Researcher: A phenylalanine sits beside acidic residues on a helix of the target, a STAS domain-containing protein from Mycobacteriaceae. The binder is a nanobody, numbered sequentially rather than by an antibody scheme.

Target sequence: MYGNPSFDCAGAQIHAVCRQLATVVTVDGTIDDTNIERVSALARRFVLTEKPFVLDLSGVTSAAGQLISMLYDVDESCFHADVEWSVIASDAVARVLRASGVSFPVAESVPEALHQFADNIDQRRRLLPLLTKKTA

Starting nanobody: EVQLVESGGGLVQAGGSLRLSCAASGFTVSRFYMGWYRQAPGKQRVVVASIRPSGSTYYPDSVKGRFTISRDNAKNTVYLQMNSLKPEDTAVYYCAKYTWEGINYYLHWGQGTQVTVSS

Modelled complex:
């Protein structure tokens, strides 16, 4: 099933699909310092309350280190909306993540992210927030 | 590898102040979501402050306006300034670091520092 409109951001294509369990925003192409602000702003517009968010970057063929700032911005938007999120990385994106030494919720695929969100929703109805689920 | 060492706890009179420190090693504090949690006897460990890599902070209503989280990136240290302390702030205070493994997250904890607020 398709989703909402697509946007062209100087070398990147962005489109969103509102699914039953989550909003999926897909970015294809290049993310660099010329388009990162607009790509980030457009992606974050689809962060909705009570709906987990998937940032699908599996189609990103070239990514600059500024990608990290976009991921922090998405994380902040999801935090304020009180929703979970995951990112799917291409090889180019994975390289940036490894080089940066930071960590984000990276899913292997959109289905994996959606499956986890379904499990978390089920547990959330019976349990306290995720922050208390795990110990070191 | 990852170590978090809290210090600065102690006994303080109600209305007083304390500053807690969390010396971190094995990672760069400014690149991770960091937090302070507390656990009173018989209660669950709960967040009292957090700071994101962006610098954005969060405080629950119970401490907002009295507690301030900050960091010194040169010292790789996270602080919790606690003002206007109340007896109900008595707890063990823990520094925490978020780490993701795939879609799962874990909190790395320090060993904690005791804060006791007398009436």
């Amino acid at each position: 099933m398709y989703g909402n409109p697509s946007f062209d951001c100087a070398g990147a294509q962005i489109h969103a699909v509102c699914r039953q369990l989550a909003t999926v925003v897909t970015v294809d192409g290049t993310i660099d310092d010329t388009n990162i602000e607009r790509v980030s702003a457009l992606a974050r517009r689809f962060v909705l309350t009570e709906k987990p968010f998937v940032l699908d970057l599996s189609g990103v063929t070239s990514a600059a280190g500024q990608l990290i700032s976009m991921l922090y911005d998405v994380d902040e938007s999801c935090f304020h909306a009180d929703v979970e999120w995951s990112v799917i990385a291409s090889d180019a994106v994975a390289r940036v993540l490894r080089a940066s030494g930071v960590s984000f919720p990276v899913a292997e695929s959109v289905p994996e992210a959606l499956h986890q969100f379904a499990d978390n929703i089920d547990q959330r109805r019976r349990l306290l927030p995720l922050l208390t689920k795990k110990t070191a | 590898e990852v170590q978090l060492v809290e210090s600065g706890g102690g006994l303080v009179q109600a209305g007083g102040s304390l500053r807690l420190s969390c010396a971190a090693s094995g990672f760069t504090v400014s690149r991770f979501y960091m937090g302070w949690y507390r656990q009173a006897p018989g209660k669950q460990r709960v967040v009292v402050a957090s700071i994101r890599p962006s610098g954005s902070t969060y405080y629950p209503d119970s401490v907002k306006g009295r507690f301030t989280i900050s960091r010194d990136n040169a010292k790789n240290t996270v602080y919790l300034q606690m003002n206007s302390l109340k007896p109900e702030d008595t707890a063990v205070y823990y520094c925490a670091k978020y780490t993701w493994e795939g879609i799962n997250y874990y909190l790395h904890w320090g060993q904690g520092t005791q804060v006791t607020v007398s009436s």

Modeller: All the structures and binding outcomes here come from computation, and none is measured.

Researcher: Each step changes the nanobody's parent sequence, meaning the best design so far. What does R31L do in CDR1?

Modeller: Arg31 hydrogen-bonds to the backbone of target Ser100 and rests against target Val102. With leucine, predicted binding is about unchanged, so the parent sequence stays. In a shifted pose, Leu31 still touches Val102, its backbone bonds to target Tyr72, and binder Tyr105 reaches target Arg124. These gains may offset the lost bond.

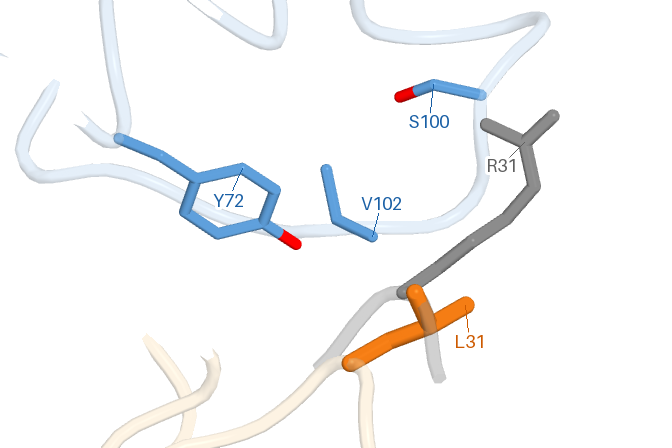
R31L is shown with target Tyr72, Ser100 and Val102, with the old side chain gray, the new one orange and the target's residues blue. The close-ups each come from a single predicted structure, whose polar contacts are dashed; the text counts only contacts that most of the models share.

Researcher: What about Y98A with G102L, in CDR3?

Modeller: Tyr98 touches target Leu131, and Gly102 forms a backbone-to-backbone hydrogen bond with target Val106. The pair ranks worse, and no reliable pose emerges. Leucine may crowd the backbone pairing, but losing the tyrosine ring could also matter.

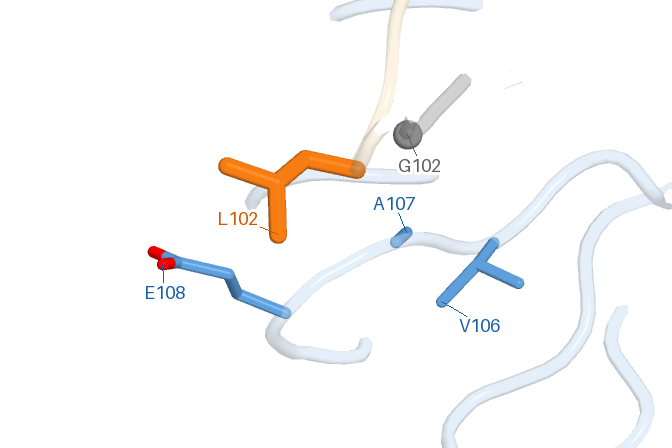
G102L is shown beside target Val106, Ala107 and Glu108.

Researcher: And R52A with S54K, in CDR2?

Modeller: Arg52 makes a salt bridge with target Asp75 and lies against Phe79, that helical phenylalanine, while Ser54 hydrogen-bonds to target Glu76. Predicted binding is reduced. The new contacts are uncertain, but a lysine nearby apparently cannot stand in for the arginine, despite carrying the same charge.

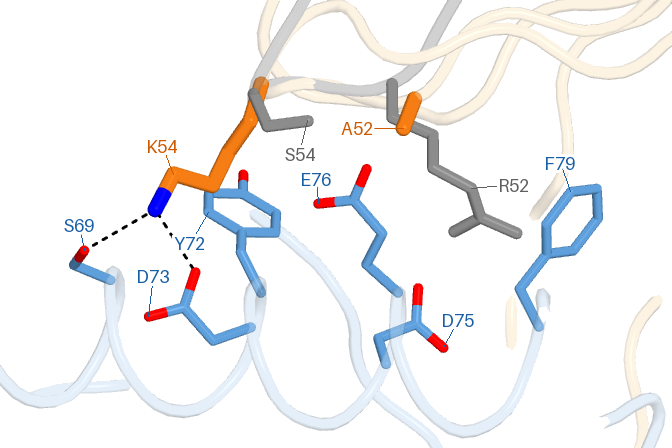
R52A and S54K appear with target residues including Asp75, Glu76 and Phe79.

Researcher: How does I103A fare alone?

Modeller: Ile103, in CDR3, nestles against target Ala107, Glu112 and Gln116. The swap is expected to hurt. This variant cannot be placed with confidence, though a methyl group probably covers too little of that surface.

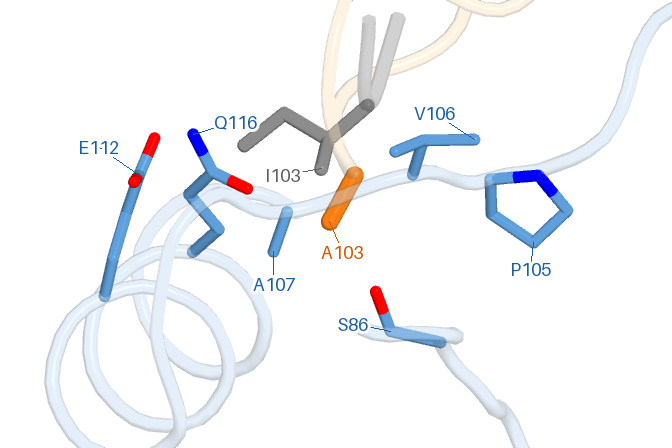
I103A is shown with target residues including Ala107, Glu112 and Gln116.

Researcher: What happens when R52L comes with Y106Q?

Modeller: Arg52 engages target Asp75 and Phe79, whereas Tyr106 in CDR3 has no consistent partner on the target. The combination comes out behind in the prediction, with its pose unresolved. The missing salt bridge is a plausible cause, but this step cannot separate the swaps.

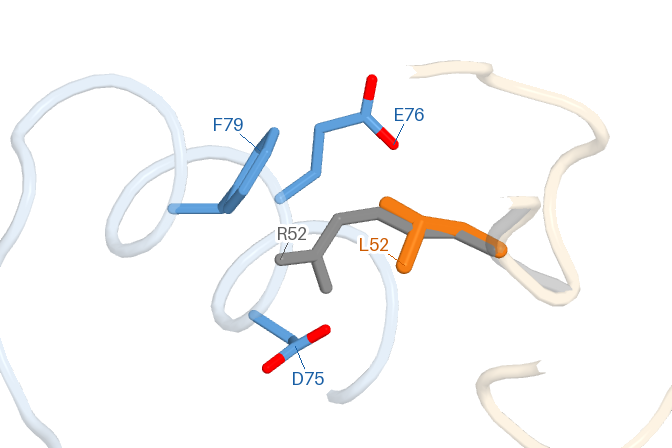
R52L, overlaid on the earlier design's pose, appears with target Asp75, Glu76 and Phe79.

Researcher: And R52F together with Y105P?

Modeller: Arg52 has those same helix contacts, and Tyr105 in CDR3 leans on target Leu130. The modelled interaction gets weaker, and there is no dependable structure to inspect. Phenylalanine cannot form a salt bridge and proline restricts the loop's backbone, so either could contribute.

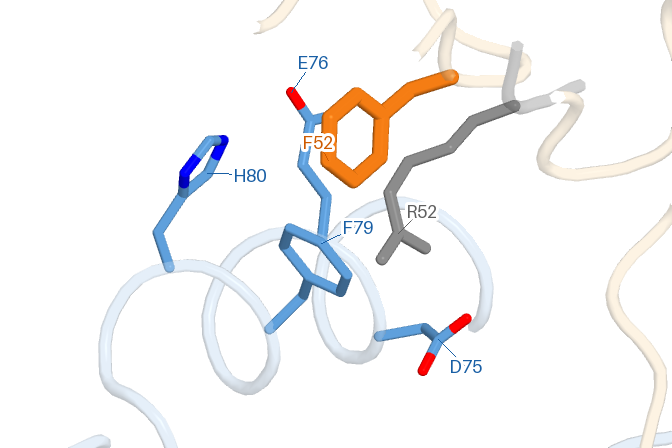
R52F is shown with target Asp75, Glu76, Phe79 and His80.

Researcher: What does I103V do?

Modeller: Ile103 meets target Ala107, Glu112 and Gln116, and the valine variant ranks worse. Its placement is unclear. Valine keeps the branching but is one carbon smaller, which suggests that this patch favors isoleucine's full reach.

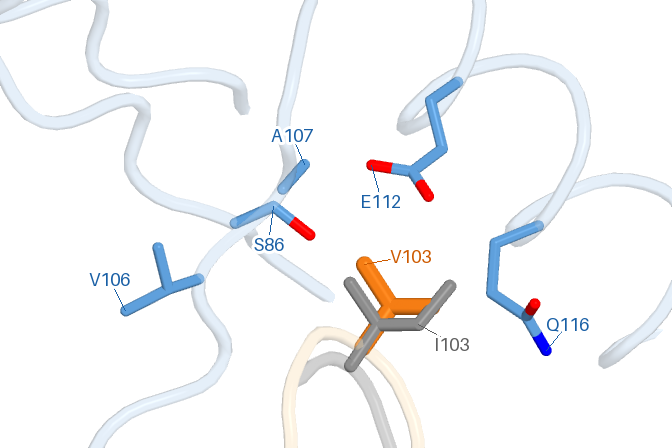
I103V appears with target residues including Ala107, Glu112 and Gln116.

Researcher: How about Y105L?

Modeller: Tyr105 lies against target Leu130. With leucine, predicted binding is improved, and this becomes the parent sequence. The nanobody repositions so that Leu105 and binder Tyr33 touch target Leu128. Binder Tyr37 contacts target Leu127 and hydrogen-bonds to its backbone, while binder Tyr58 leaves target Phe79. An aliphatic side chain may fit this leucine-rich stretch more easily, though the benefit could come from the wider rearrangement.

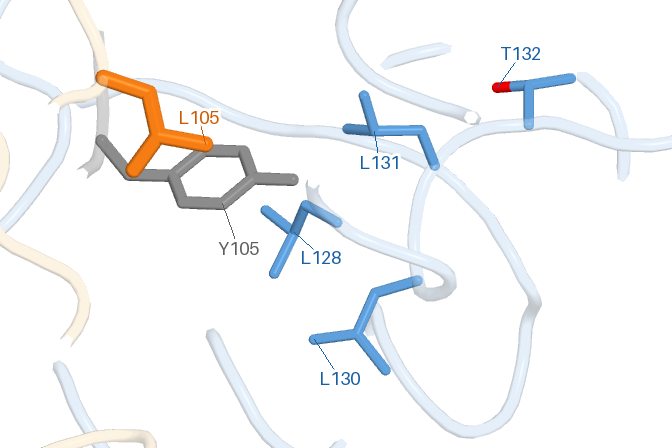
Y105L is shown with target Leu128, Leu130, Leu131 and Thr132.

Researcher: On that parent sequence, what do R52F and I103T do?

Modeller: Arg52 engages target Asp75 and Phe79. Ile103 touches target Ala107, Glu112 and Gln116, and its backbone bonds to target Val106 and Gln116. Predicted binding is sharply reduced, leaving no trustworthy pose. Removing a charge pair while making a hydrophobic contact smaller and more polar may weaken both patches, in unknown shares.

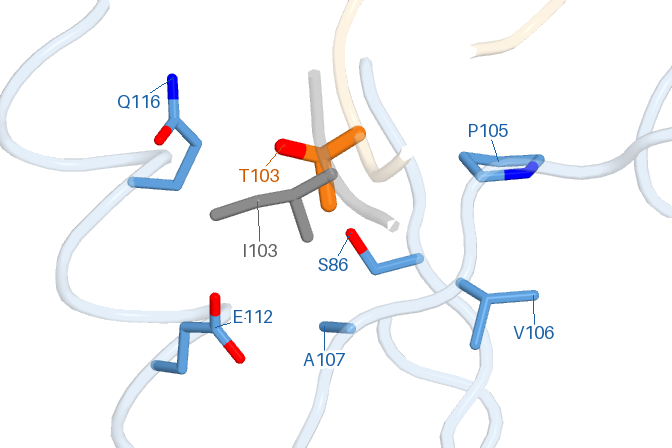
I103T appears with target residues including Val106, Ala107, Glu112 and Gln116.

Researcher: What about Y33V with S56T?

Modeller: Tyr33 in CDR1 touches target Leu128. Ser56 in CDR2 hydrogen-bonds to target Glu76 and meets Phe79 on the same helix. This pair comes out ahead in the prediction, and both swaps carry forward. Thr56 keeps the serine's contacts, while Val33 has no stable partner. As the pose moves, binder Tyr37 loses target Leu127 and binder Val47 loses target Pro129. Threonine's extra methyl might suit Phe79, but neither swap can be credited alone.

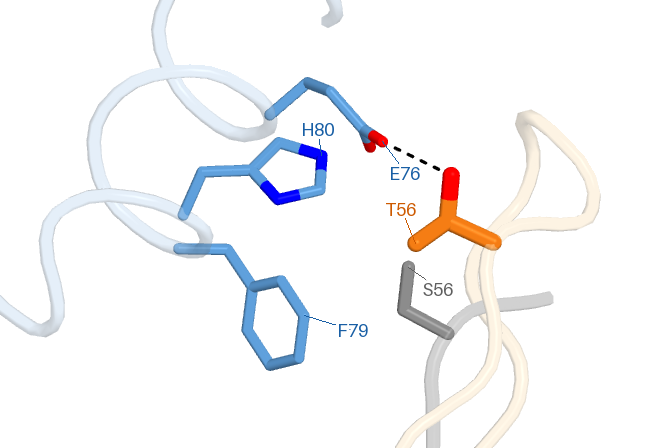
S56T is shown with target Glu76, Phe79 and His80.

Researcher: How does G102I fare?

Modeller: Gly102 pairs its backbone with that of target Val106. Isoleucine ranks far worse, and its contacts cannot be assigned reliably. Glycine allows a close approach and unusual backbone angles, either of which a bulky residue could prevent. That also fits the earlier pair containing G102L.

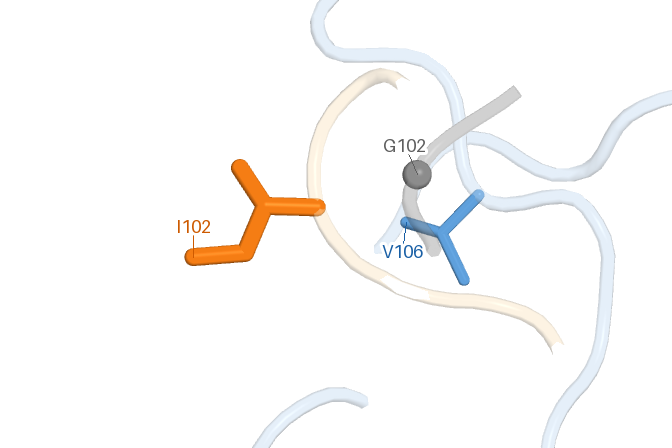
G102I, overlaid on the earlier design's pose, appears beside target Val106.

Researcher: And R52Y?

Modeller: Arg52 now forms salt bridges with target Asp75 and Glu76, bonds to the Asp75 backbone and rests on Phe79. Tyrosine is expected to hurt. In an altered pose, it touches target Tyr72, Asp75 and Glu76 and hydrogen-bonds to Asp75. Binder Val33 gains target Tyr72, but binder Ser54 loses its bond to Glu76. Binder Ile103 gains target Pro105 while losing target Glu112 and its backbone bond to target Val106. A neutral hydroxyl probably cannot replace a positive charge beside these acids.

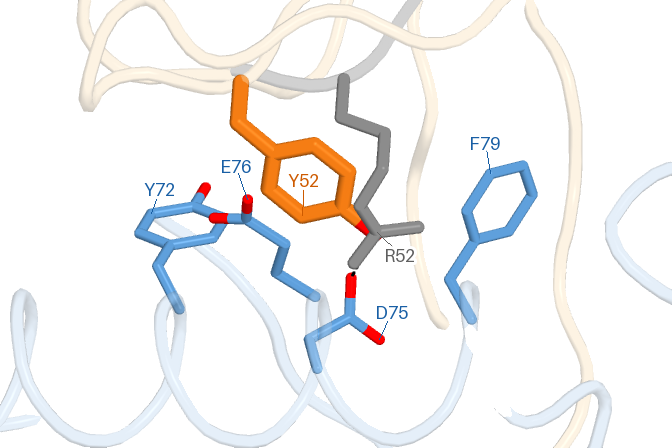
R52Y is shown with target Tyr72, Asp75, Glu76 and Phe79.

Researcher: What does R52L do by itself?

Modeller: It replaces the same arginine contacts with target Asp75, Glu76 and Phe79, and the modelled interaction gets much weaker. After a change of pose, Leu52 touches Glu76 and Phe79 but makes no polar bonds. Hydrophobic contact alone seems insufficient here, consistent with every replacement of Arg52 so far.

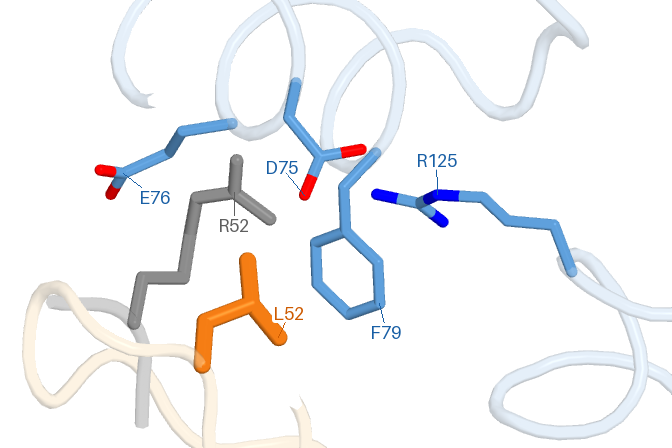
R52L appears with target Asp75, Glu76, Phe79 and Arg125.

Researcher: How about H108S, in CDR3?

Modeller: His108 has no persistent contact with the target. Predicted binding is essentially unchanged, so the parent sequence keeps histidine. The pose moves, but serine finds no lasting partner either, suggesting that this position contributes little.

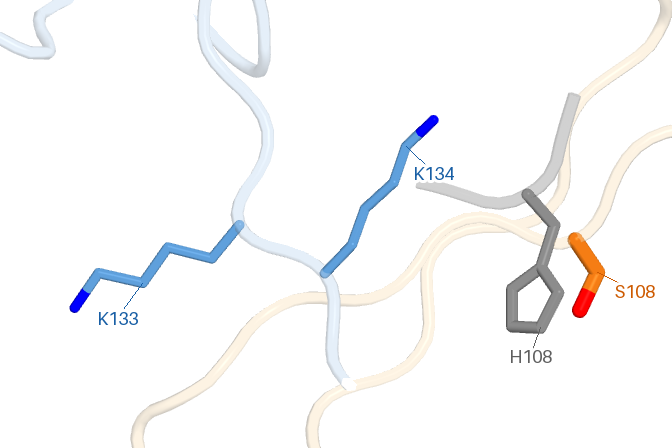
H108S is shown with target Lys133 and Lys134.

Researcher: And Y106Q on its own?

Modeller: In this parent sequence, Tyr106 touches target Lys134. Glutamine ranks better and is kept. The pose adjusts and Gln106 holds no regular contact, so the contacts do not explain the gain. The result does point to R52L as the likely liability in their earlier pairing, although the parent sequence differs.

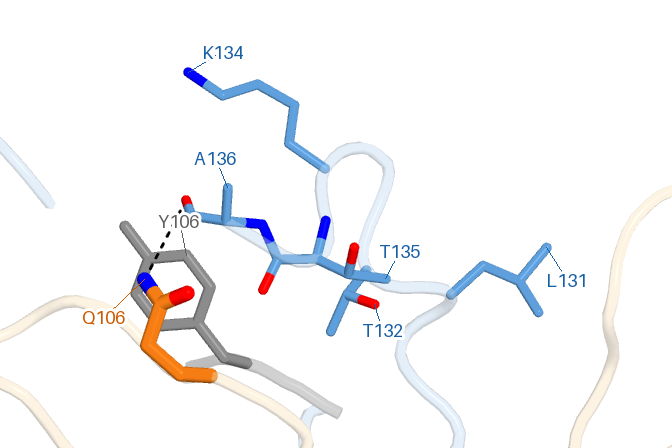
Y106Q appears with target residues including Leu131, Thr132 and Lys134.

Researcher: What does F32Y do in CDR1?

Modeller: Phe32 sits against target Val102. Tyrosine comes out behind in the prediction, so phenylalanine stays. Tyr32 retains that contact and adds a hydrogen bond to the backbone of target Gly101 as the pose shifts. Perhaps the bond does not repay the cost of taking a hydroxyl out of water.

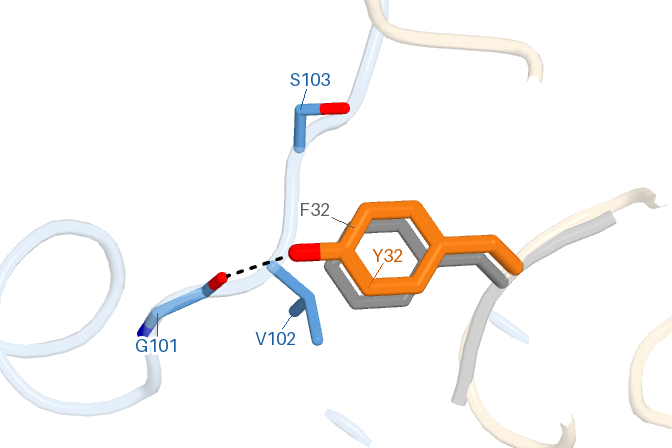
F32Y is shown with target Gly101, Val102 and Ser103.

Researcher: Which design ranks best overall?

Modeller: The one carrying Y33V, S56T, Y105L and Y106Q. It ranks far better than the start, and its interface is predicted with confidence.

Its sequence is: EVQLVESGGGLVQAGGSLRLSCAASGFTVSRFVMGWYRQAPGKQRVVVASIRPSGTTYYPDSVKGRFTISRDNAKNTVYLQMNSLKPEDTAVYYCAKYTWEGINLQLHWGQGTQVTVSS

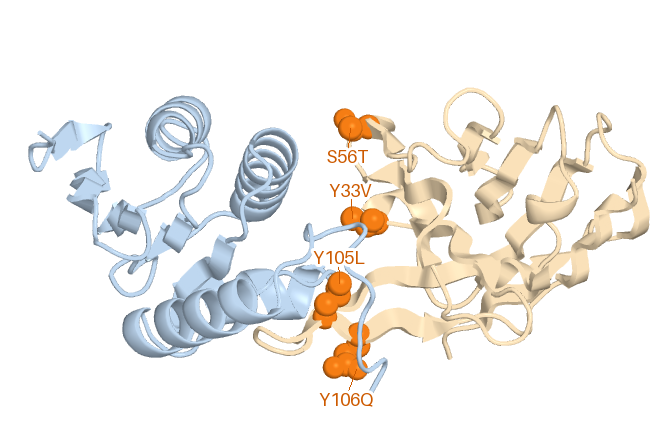
The whole final complex is shown with the target pale blue, the binder pale orange and the side chains that differ from the start as orange spheres.

Researcher: So what does this target want from a binder?

Modeller: At the target's acidic helix, the predictions favor binder Arg52, which pairs with Asp75 and Glu76 while lying against Phe79. The small hydroxyl side chains of binder Ser54 and Thr56 also bond to Glu76, and binder Pro53 meets target Tyr72.

Along the target's loop, they favor Gly102 and Ile103 in the binder. Both pair backbones with target Val106, and the isoleucine side chain covers target Ala107, Glu112 and Gln116. Binder Trp100 spans target Ser103 to Pro105, though no swap tests it. Against target Val102, phenylalanine is preferred to tyrosine at binder position 32, while position 31 accepts arginine or leucine.

Leucine at binder position 105, glutamine at 106 and the Val33 and Thr56 pair are also favored, although of these only Thr56 has a steady contact in the final model. The predictions argue against a neutral residue at binder position 52, bulk at 102 or a smaller side chain at 103, and against assuming that an added hydrogen bond will help.